# Side-chain changes in a minibinder against FliW

Target, the flagellar assembly protein FliW from Sporomusaceae (possibly one domain of it): MKIQSTRFGELNVSEDDVIYFSKGLPGFAEEQRFALLPQGEESPFFFLQSTQDPNLTFLLVDPFSFFKEYHFEIDDKLVVQLGLSSEQPPMALCIVNVPQGKTQDMTANLSAPIIINRFARLGRQVVLTDTSYSLRQRLYLSKEEGGQ

Starting binder, 72 residues: GLKEFLRRHPPGSVVRVEATQDRRGNAIVRIRLKDGRIEELRYRRITKAQVFFVVMALDLLYGPVTVEVTFQ

Structure prediction before any mutation:
Amino acid sequence: MKIQSTRFGELNVSEDDVIYFSKGLPGFAEEQRFALLPQGEESPFFFLQSTQDPNLTFLLVDPFSFFKEYHFEIDDKLVVQLGLSSEQPPMALCIVNVPQGKTQDMTANLSAPIIINRFARLGRQVVLTDTSYSLRQRLYLSKEEGGQ
Amino acid sequence: GLKEFLRRHPPGSVVRVEATQDRRGNAIVRIRLKDGRIEELRYRRITKAQVFFVVMALDLLYGPVTVEVTFQ
């Protein structure tokens, strides 16, 4: 299918890459269909592009690539709602925020991951209530010795 | 470093980003500018995820640009 994106222009996306969000996403409850687009091979970054709104693109990150101790439990109601199983395991991605356009200051919302069943093409954002994970966890630890 | 590069180069000035990393975690991010210059960002002992962080930061500000990442 062809979709429009302010960031990417016209995209040809497989229906297999379109994820349905019955509750939408934060602030966009009526936006239910998003194309999941990897940034590149082996990249922990993804874009989640609305199929209807060209201006609506979320940047997502695989939190486990940055935080090895990140963990949470998915409640039984959500397991049923998303059709998760040992044959259809969950994928967890976190929304990335770029404060004031400063790309070096990117943060991830670790307290509200998006849970995706890639096989059933169902997704939902959940709020973790039993953890102290940050809404704005920095991805780059502000270490100048990491660059020139 | 990354912050200084971003300060010096306006949107639209980058055409290609190539990153390589060796097994010790040493990485070079080569950035090709529209005017033909090549600038390098060098990092020692960073994770694979941190290499992608730098590449993503560049892609967001200057992109879409051509990106290549290679791990040895």

The site on FliW was largely hydrophobic, with Phe45, Phe47 and Leu59 on strands, Phe66 on a helix, and Met106, Leu139 and Tyr140 in loops. Polar residues around them included Arg7, Gln39, Glu42, Thr103 and Gln104. The starting binder met this surface mainly with its second helix, through Lys48, Ala49, Phe52, Phe53, Met56, Ala57, Asp59 and Leu60.

Nothing was assayed: all structures and effects on binding here were computed. Each mutant was built on, and compared with, the best binder up to that point, which I call the parent.

## p.Val17Ile, p.Phe52His and p.Leu61Pro

With these changes introduced, the binder's predicted affinity for FliW rose. Phe52, in the second helix, had rested against target Glu42, Ser43, Pro44 and Phe45. His52 stayed against Ser43, Pro44 and Phe45 and hydrogen-bonded to the Glu42 backbone, so a ring with polar nitrogens plausibly suited this loop.

In the first strand, residue 17 had no lasting target contact either way, while Pro61, like the leucine, only grazed target Thr103. The credit could not be divided, and all three changes were carried forward.

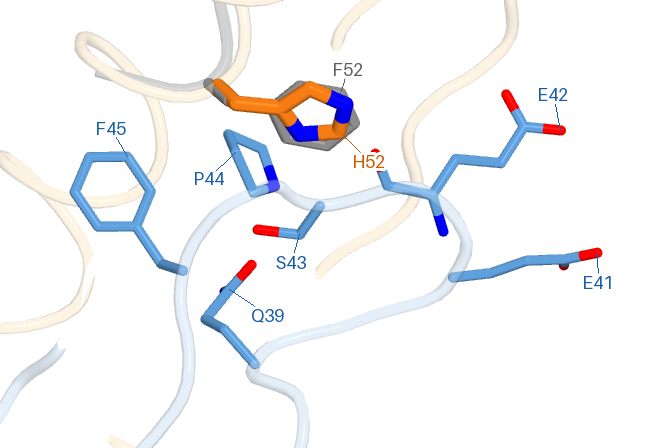
p.Phe52His near target Glu42, Ser43, Pro44 and Phe45, with the old side chain gray, the new one orange and target residues blue. These views use one predicted model apiece and draw its polar contacts as dashes; some don't hold up in repeat predictions, and the text doesn't count them.

## p.Leu2Phe and p.Ala49Gly

This pair was likely to be severely detrimental to binding relative to the parent, and was dropped. The mutant could not be placed reliably on FliW. Leu2, in the first helix, had only brushed target Gln104, whereas Ala49 had sat against target Ser65 and Phe66. Glycine removes that methyl group and tends to destabilize helices, a reasonable explanation, though the bulkier Phe2 may also have mattered.

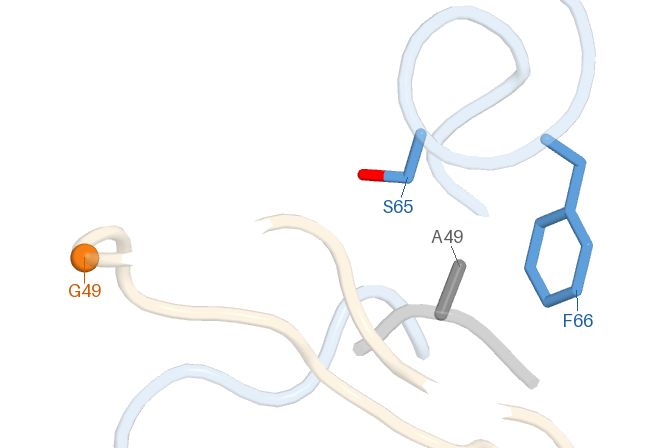
p.Ala49Gly laid onto the parent's pose, beside target Ser65 and Phe66.

## p.Lys3Arg and p.Met56Tyr

I'd call this pair a heavy loser for predicted binding, and the parent stayed. No trustworthy binding mode emerged. Met56 had reached in among target Gln39, Phe45, Phe47, Leu59 and Met106, where a rigid tyrosine ring probably could not follow the path of a slim, flexible chain. The accompanying change kept the positive charge on a first-helix residue that had scarcely reached target Gln104.

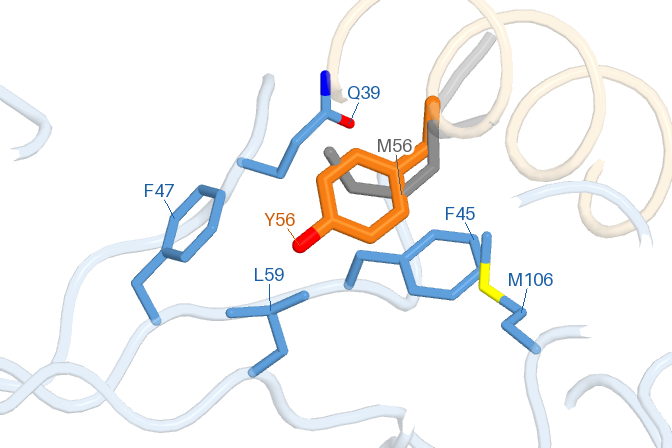
p.Met56Tyr among target Gln39, Phe45, Phe47, Leu59 and Met106.

## p.Glu40Leu and p.Ile46Phe

This mutant was expected to bind about as well as the parent, which was retained. Glu40, in the third strand, had made no steady contact with FliW, and Leu40 merely skimmed target Gln148. Loop residue 46 engaged the target as neither isoleucine nor phenylalanine. The added hydrophobic surface apparently found little to cover.

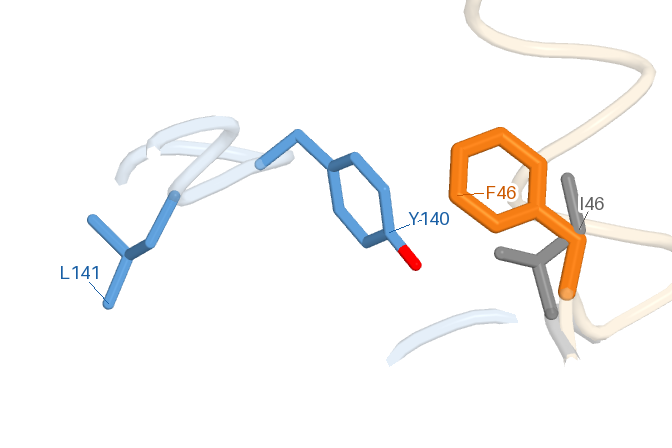
p.Ile46Phe with target Tyr140 and Leu141.

## p.Leu2Tyr and p.Asp59Gln

As far as predicted binding went, these changes were strongly detrimental, and neither was kept. Tyr2 made fuller contact with target Gln104 than leucine had, and Gln59 preserved Asp59's hydrogen bond to target Gln39.

Elsewhere, binder Lys48 gained a salt bridge to Glu42, and binder Phe53 exchanged contact with Gln104 for Phe45. Binder Ala57 and Leu60 lost their packing against target Thr103 and Leu59, respectively. I suspect the second helix was seated less well, perhaps because of the larger residue at position 2 or the lost charge at 59.

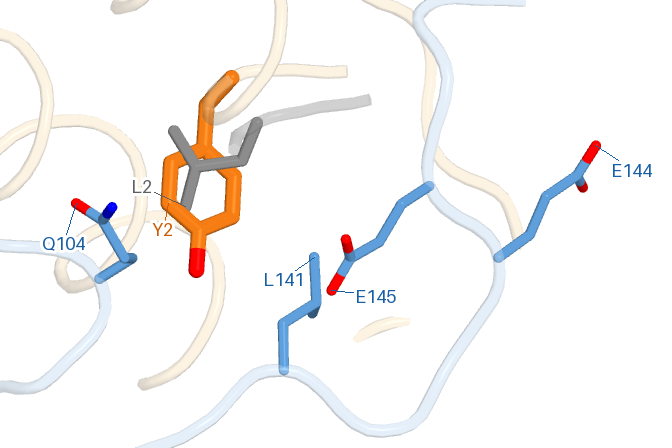
p.Leu2Tyr with target Gln104, Leu141, Glu144 and Glu145.

## p.Leu6Ala and p.Phe53Trp

My call on this pair, from the prediction: far worse, and discarded. The modelled complex was too uncertain to give contacts. Phe53 had occupied a pocket lined by target Phe66, Gln104, Met106, Leu139 and Tyr140, and tryptophan may have been too large for it. Shortening Leu6 also removed most of a first-helix side chain that had leaned on target Gln104.

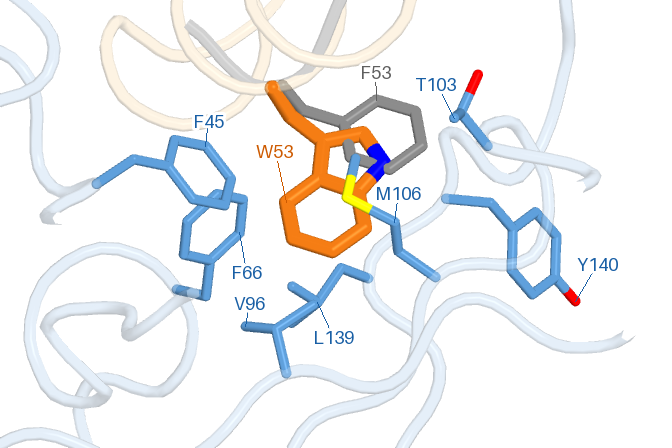
p.Phe53Trp laid onto the parent's pose, with target residues including Phe45, Phe66, Met106, Leu139 and Tyr140.

## p.Phe53Gln, p.Ala57Val and p.Leu60Phe

With this trio introduced, computed affinity fell sharply, so the parent stood. There was no dependable docked structure. Gln53 replaced the ring in a greasy pocket with a polar amide. Val57 added a branched side chain where alanine had nestled against target Thr103 and formed a backbone hydrogen bond. Phe60 enlarged a leucine that had fitted against target Phe47, Leu59 and Thr103. Any of these could have spoiled the fit.

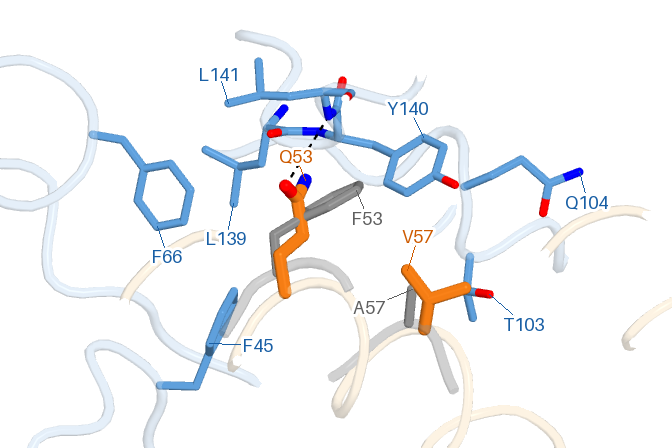
p.Phe53Gln and p.Ala57Val with target residues including Phe45, Phe66, Thr103, Gln104 and Tyr140.

## p.Phe53His, p.Val55Ala and p.Met56Ile

These changes were likely to be very damaging to binding relative to the parent, and were set aside. The mutant's position on FliW was unresolved. Val55 had only just reached target Gln39, so I would look first at its neighbors in the helix. His53 offered a smaller, more polar ring to a hydrophobic pocket, and Ile56 lacked methionine's reach.

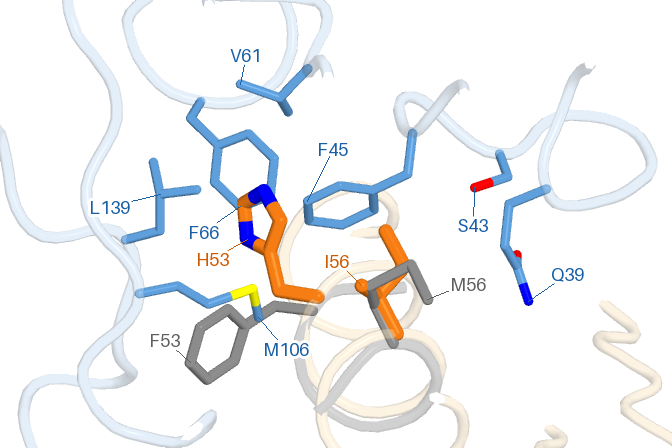
p.Phe53His and p.Met56Ile laid onto the parent's pose, with target residues including Gln39, Phe45, Phe66, Met106 and Leu139.

## p.Arg7Asp and p.Lys48Arg

I'd call this pair a winner for predicted binding, and it became the parent. Lys48 had no steady target contact in the preceding parent, while Arg48 made glancing contact with target Glu42. Arginine's long, positively charged side chain is a sensible partner for that acid. Binder residue 7, in the first helix, had no lasting contact before or after its charge reversal. Such small contact differences did not fully explain the gain.

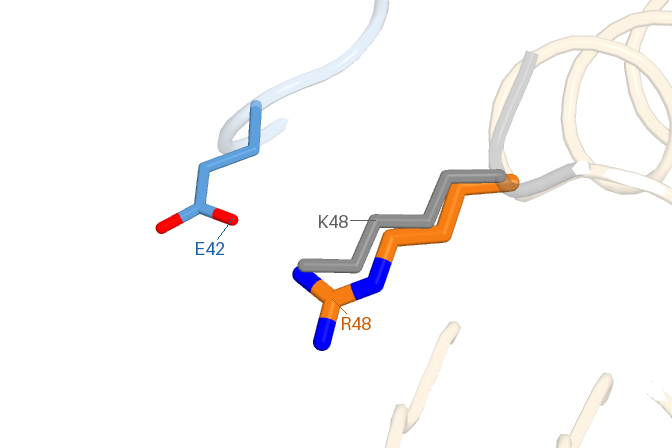
p.Lys48Arg beside target Glu42.

## p.Glu40Gln and p.Arg44Phe

This mutant was expected to bind far less avidly than the parent and went no further. In this parent, Glu40 lay against target Gln148, with a hydrogen bond between their backbones. Gln40 lost that bond and only grazed target Gly147 and Gln148. Loop residue 44 had no steady contact in either form, and binder Val54 picked up target Leu141.

The lost bond may have contributed, but p.Glu40Leu had been tolerated in an earlier mutant, and the contacts left the size of the drop unexplained.

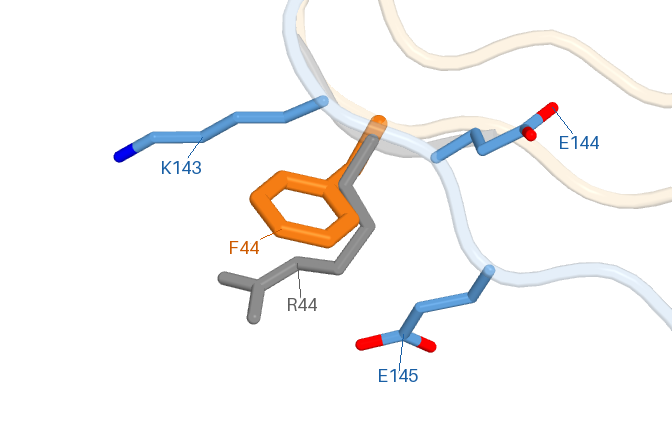
p.Arg44Phe with target Lys143, Glu144 and Glu145.

## p.Leu2Ile, p.Glu40Arg and p.Ala49Leu

For modelled binding, this set was highly detrimental, and it was rejected. Leu2's firm contact with target Gln104 became a light touch by Ile2 on Thr103 and Gln104, and Arg40 lost hold of target Gln148. Leu49 added target Pro44 to alanine's partners, Ser65 and Phe66.

Binder Asp59 gained a hydrogen bond to Gln39 and binder Pro64 reached Phe8, but binder Leu6 and His52 came away from Gln104 and Phe45, respectively. The larger residue at 49 may have nudged the helix out of place.

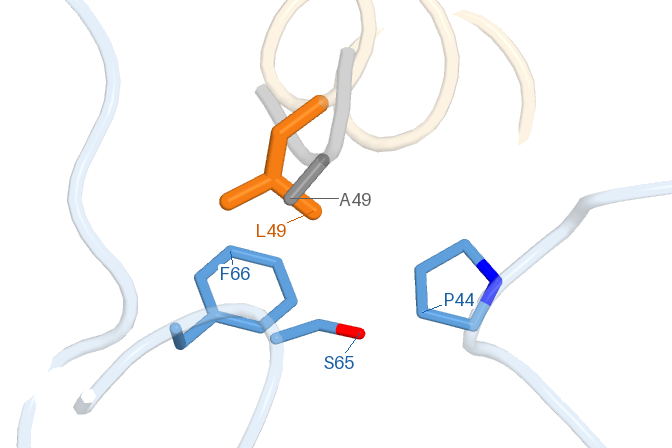
p.Ala49Leu beside target Pro44, Ser65 and Phe66.

## p.Leu2Ile, p.Phe53Tyr and p.Leu60Ile

My call here for predicted binding: worse, leaving the parent in place. Tyr53 kept most of phenylalanine's pocket, touched target Phe45 and hydrogen-bonded to the backbone of target Thr103 and Gln104. Ile60 retained the backbone hydrogen bond to target Arg7 and contact with Leu59 and Thr103, but lost Phe47. Ile2 stayed against target Gln104, while binder Leu6 left it. The new hydrogen bonds apparently did not make up for the lost packing.

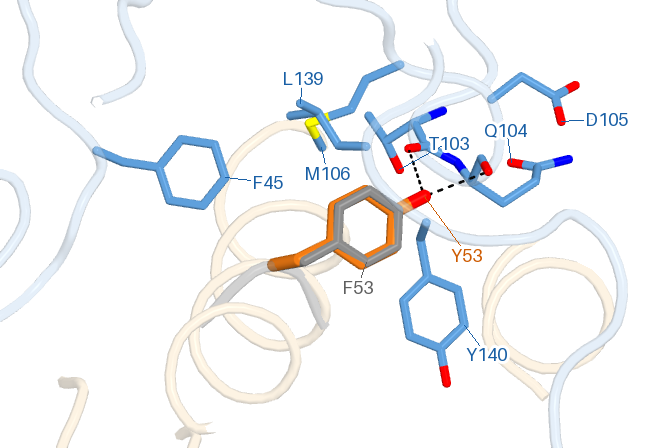
p.Phe53Tyr with target residues including Thr103, Gln104, Met106, Leu139 and Tyr140.

## p.Leu41Thr and p.Met56Ile

With these two introduced, predicted affinity dropped steeply, and the parent was kept. Ile56 still touched target Gln39, Phe45 and Leu59 but, unlike methionine, missed Phe47 and Met106. Binder Leu60 also lost target Leu59. A shorter, branched side chain seemed to fill this pocket poorly. Thr41 gave up only faint contacts with target Gly146 and Gly147, though it may also have disturbed the binder's fold around the third strand.

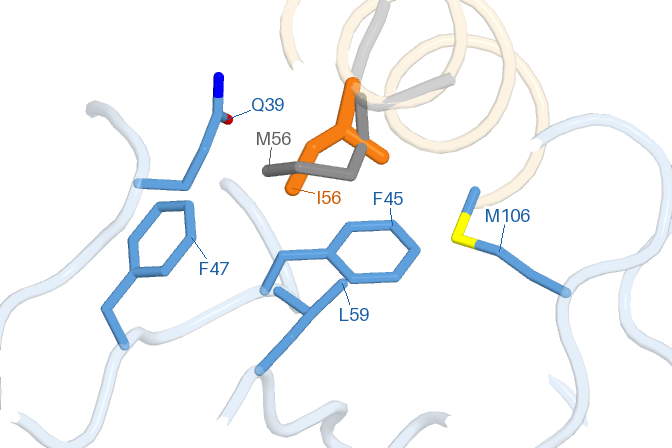
p.Met56Ile among target Gln39, Phe45, Phe47, Leu59 and Met106.

## p.Lys3Ala and p.Gly63His

This pair was likely to be beneficial for binding relative to the parent, and both changes were carried forward. Gly63, in the loop after the second helix, had hardly reached target Arg7. His63 lay against target Arg7 and Phe8 and hydrogen-bonded to the Arg7 backbone. Binder Asp59 traded a backbone hydrogen bond to Arg7 for a hydrogen bond to target Gln39.

Ala3 kept lysine's contact with target Gln104. The extra surface covered by histidine was the more obvious explanation, although it was not tested alone.

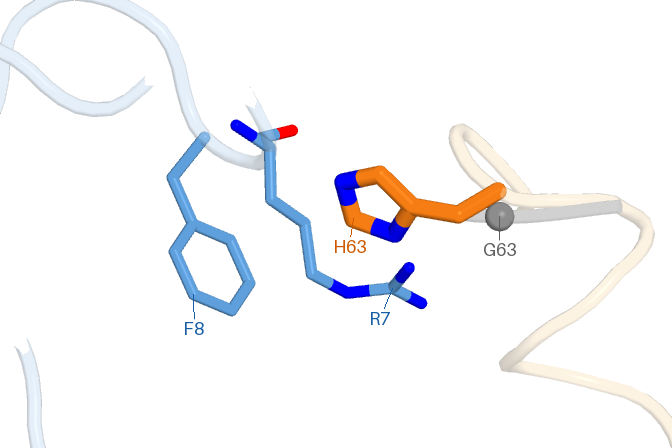
p.Gly63His beside target Arg7 and Phe8.

## p.Leu2Val and p.Met56Ile

I'd call these a loser for predicted binding, and they were not adopted. This time Ile56 kept all of methionine's partners except target Phe47, and binder Leu60 again lost target Leu59. Val2 held on to target Gln104, but binder Leu6 did not. New contacts from binder Gln50 to Leu141 and binder Phe53 to Phe45 apparently did not compensate. Missing Phe47 again suggested that isoleucine had too little reach.

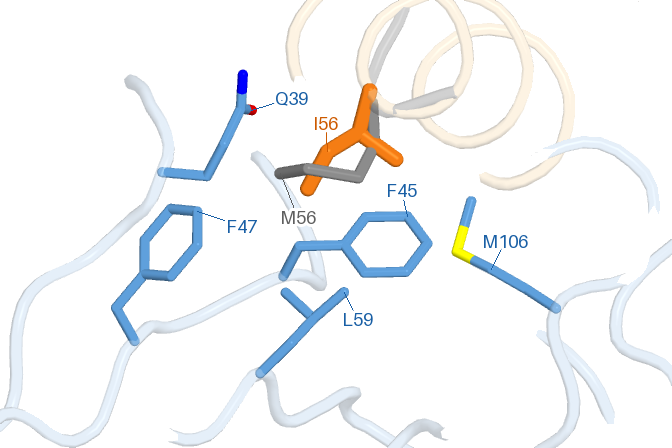
p.Met56Ile with target Gln39, Phe45, Phe47, Leu59 and Met106.

## p.Leu2Gln and p.Leu60Thr

This mutant was expected to bind much more weakly than the parent, which remained. No convincing complex was obtained. Leu60 had covered target Phe47, Leu59 and Thr103, a mostly hydrophobic patch that the small, polar threonine probably could not fill. Gln2 replaced another leucine, one that had rested on target Gln104, so the blame could not be assigned.

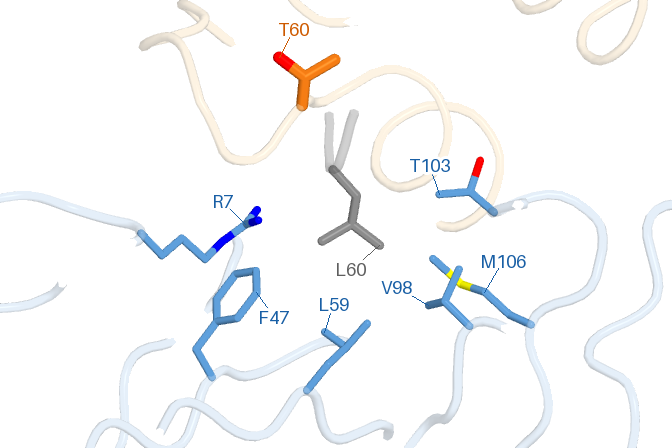
p.Leu60Thr with target residues including Phe47, Leu59, Val98 and Thr103.

## The resulting binder and its interface

The best design overall: GLAEFLDRHPPGSVVRIEATQDRRGNAIVRIRLKDGRIEELRYRRITRAQVHFVVMALDLPYHPVTVEVTFQ

It carried p.Lys3Ala, p.Arg7Asp, p.Val17Ile, p.Lys48Arg, p.Phe52His, p.Leu61Pro and p.Gly63His. Its predicted binding was far better than the starting binder's, and its interface was modelled with confidence.

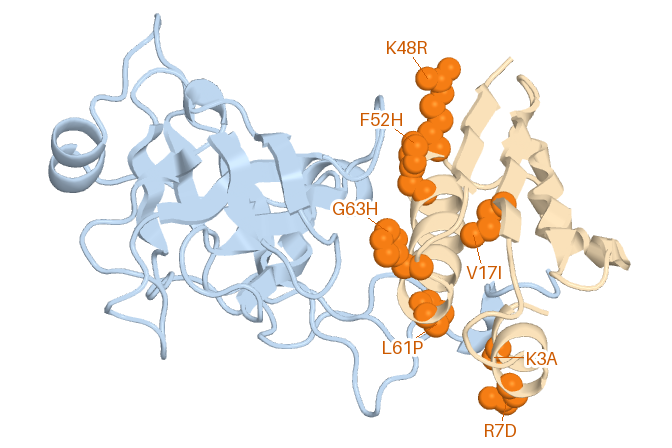
The whole final complex, with FliW pale blue, the binder pale orange and side chains that differ from the start as orange spheres.

The predictions favored keeping the hydrophobic face of the binder's second helix. That meant a phenylalanine at 53 among target Phe66, Met106, Leu139 and Tyr140, a long, flexible methionine at 56, and a leucine at 60, the latter two both reaching target Phe47. Small alanines at 49 and 57 sat against target Phe66 and Thr103. In the first helix, Leu2, Ala3 and Leu6 rested on target Gln104, and every mutant that replaced Leu2 fared worse.

Around that core, the predictions favored polar side chains with a partner nearby. In the final model, binder Arg48 formed a salt bridge with target Glu42, and Asp59 hydrogen-bonded to target Gln39. His52 and His63 hydrogen-bonded to the target backbone at Glu42 and Arg7 while also packing against those loops.

Because changes always came in groups, these preferences are inferences. They argued against resizing Ala49, against larger or more polar residues at 53, and against bulky aromatic or β-branched residues at 56 and 60, where new contacts at the edge did not appear to repay a poorer fit.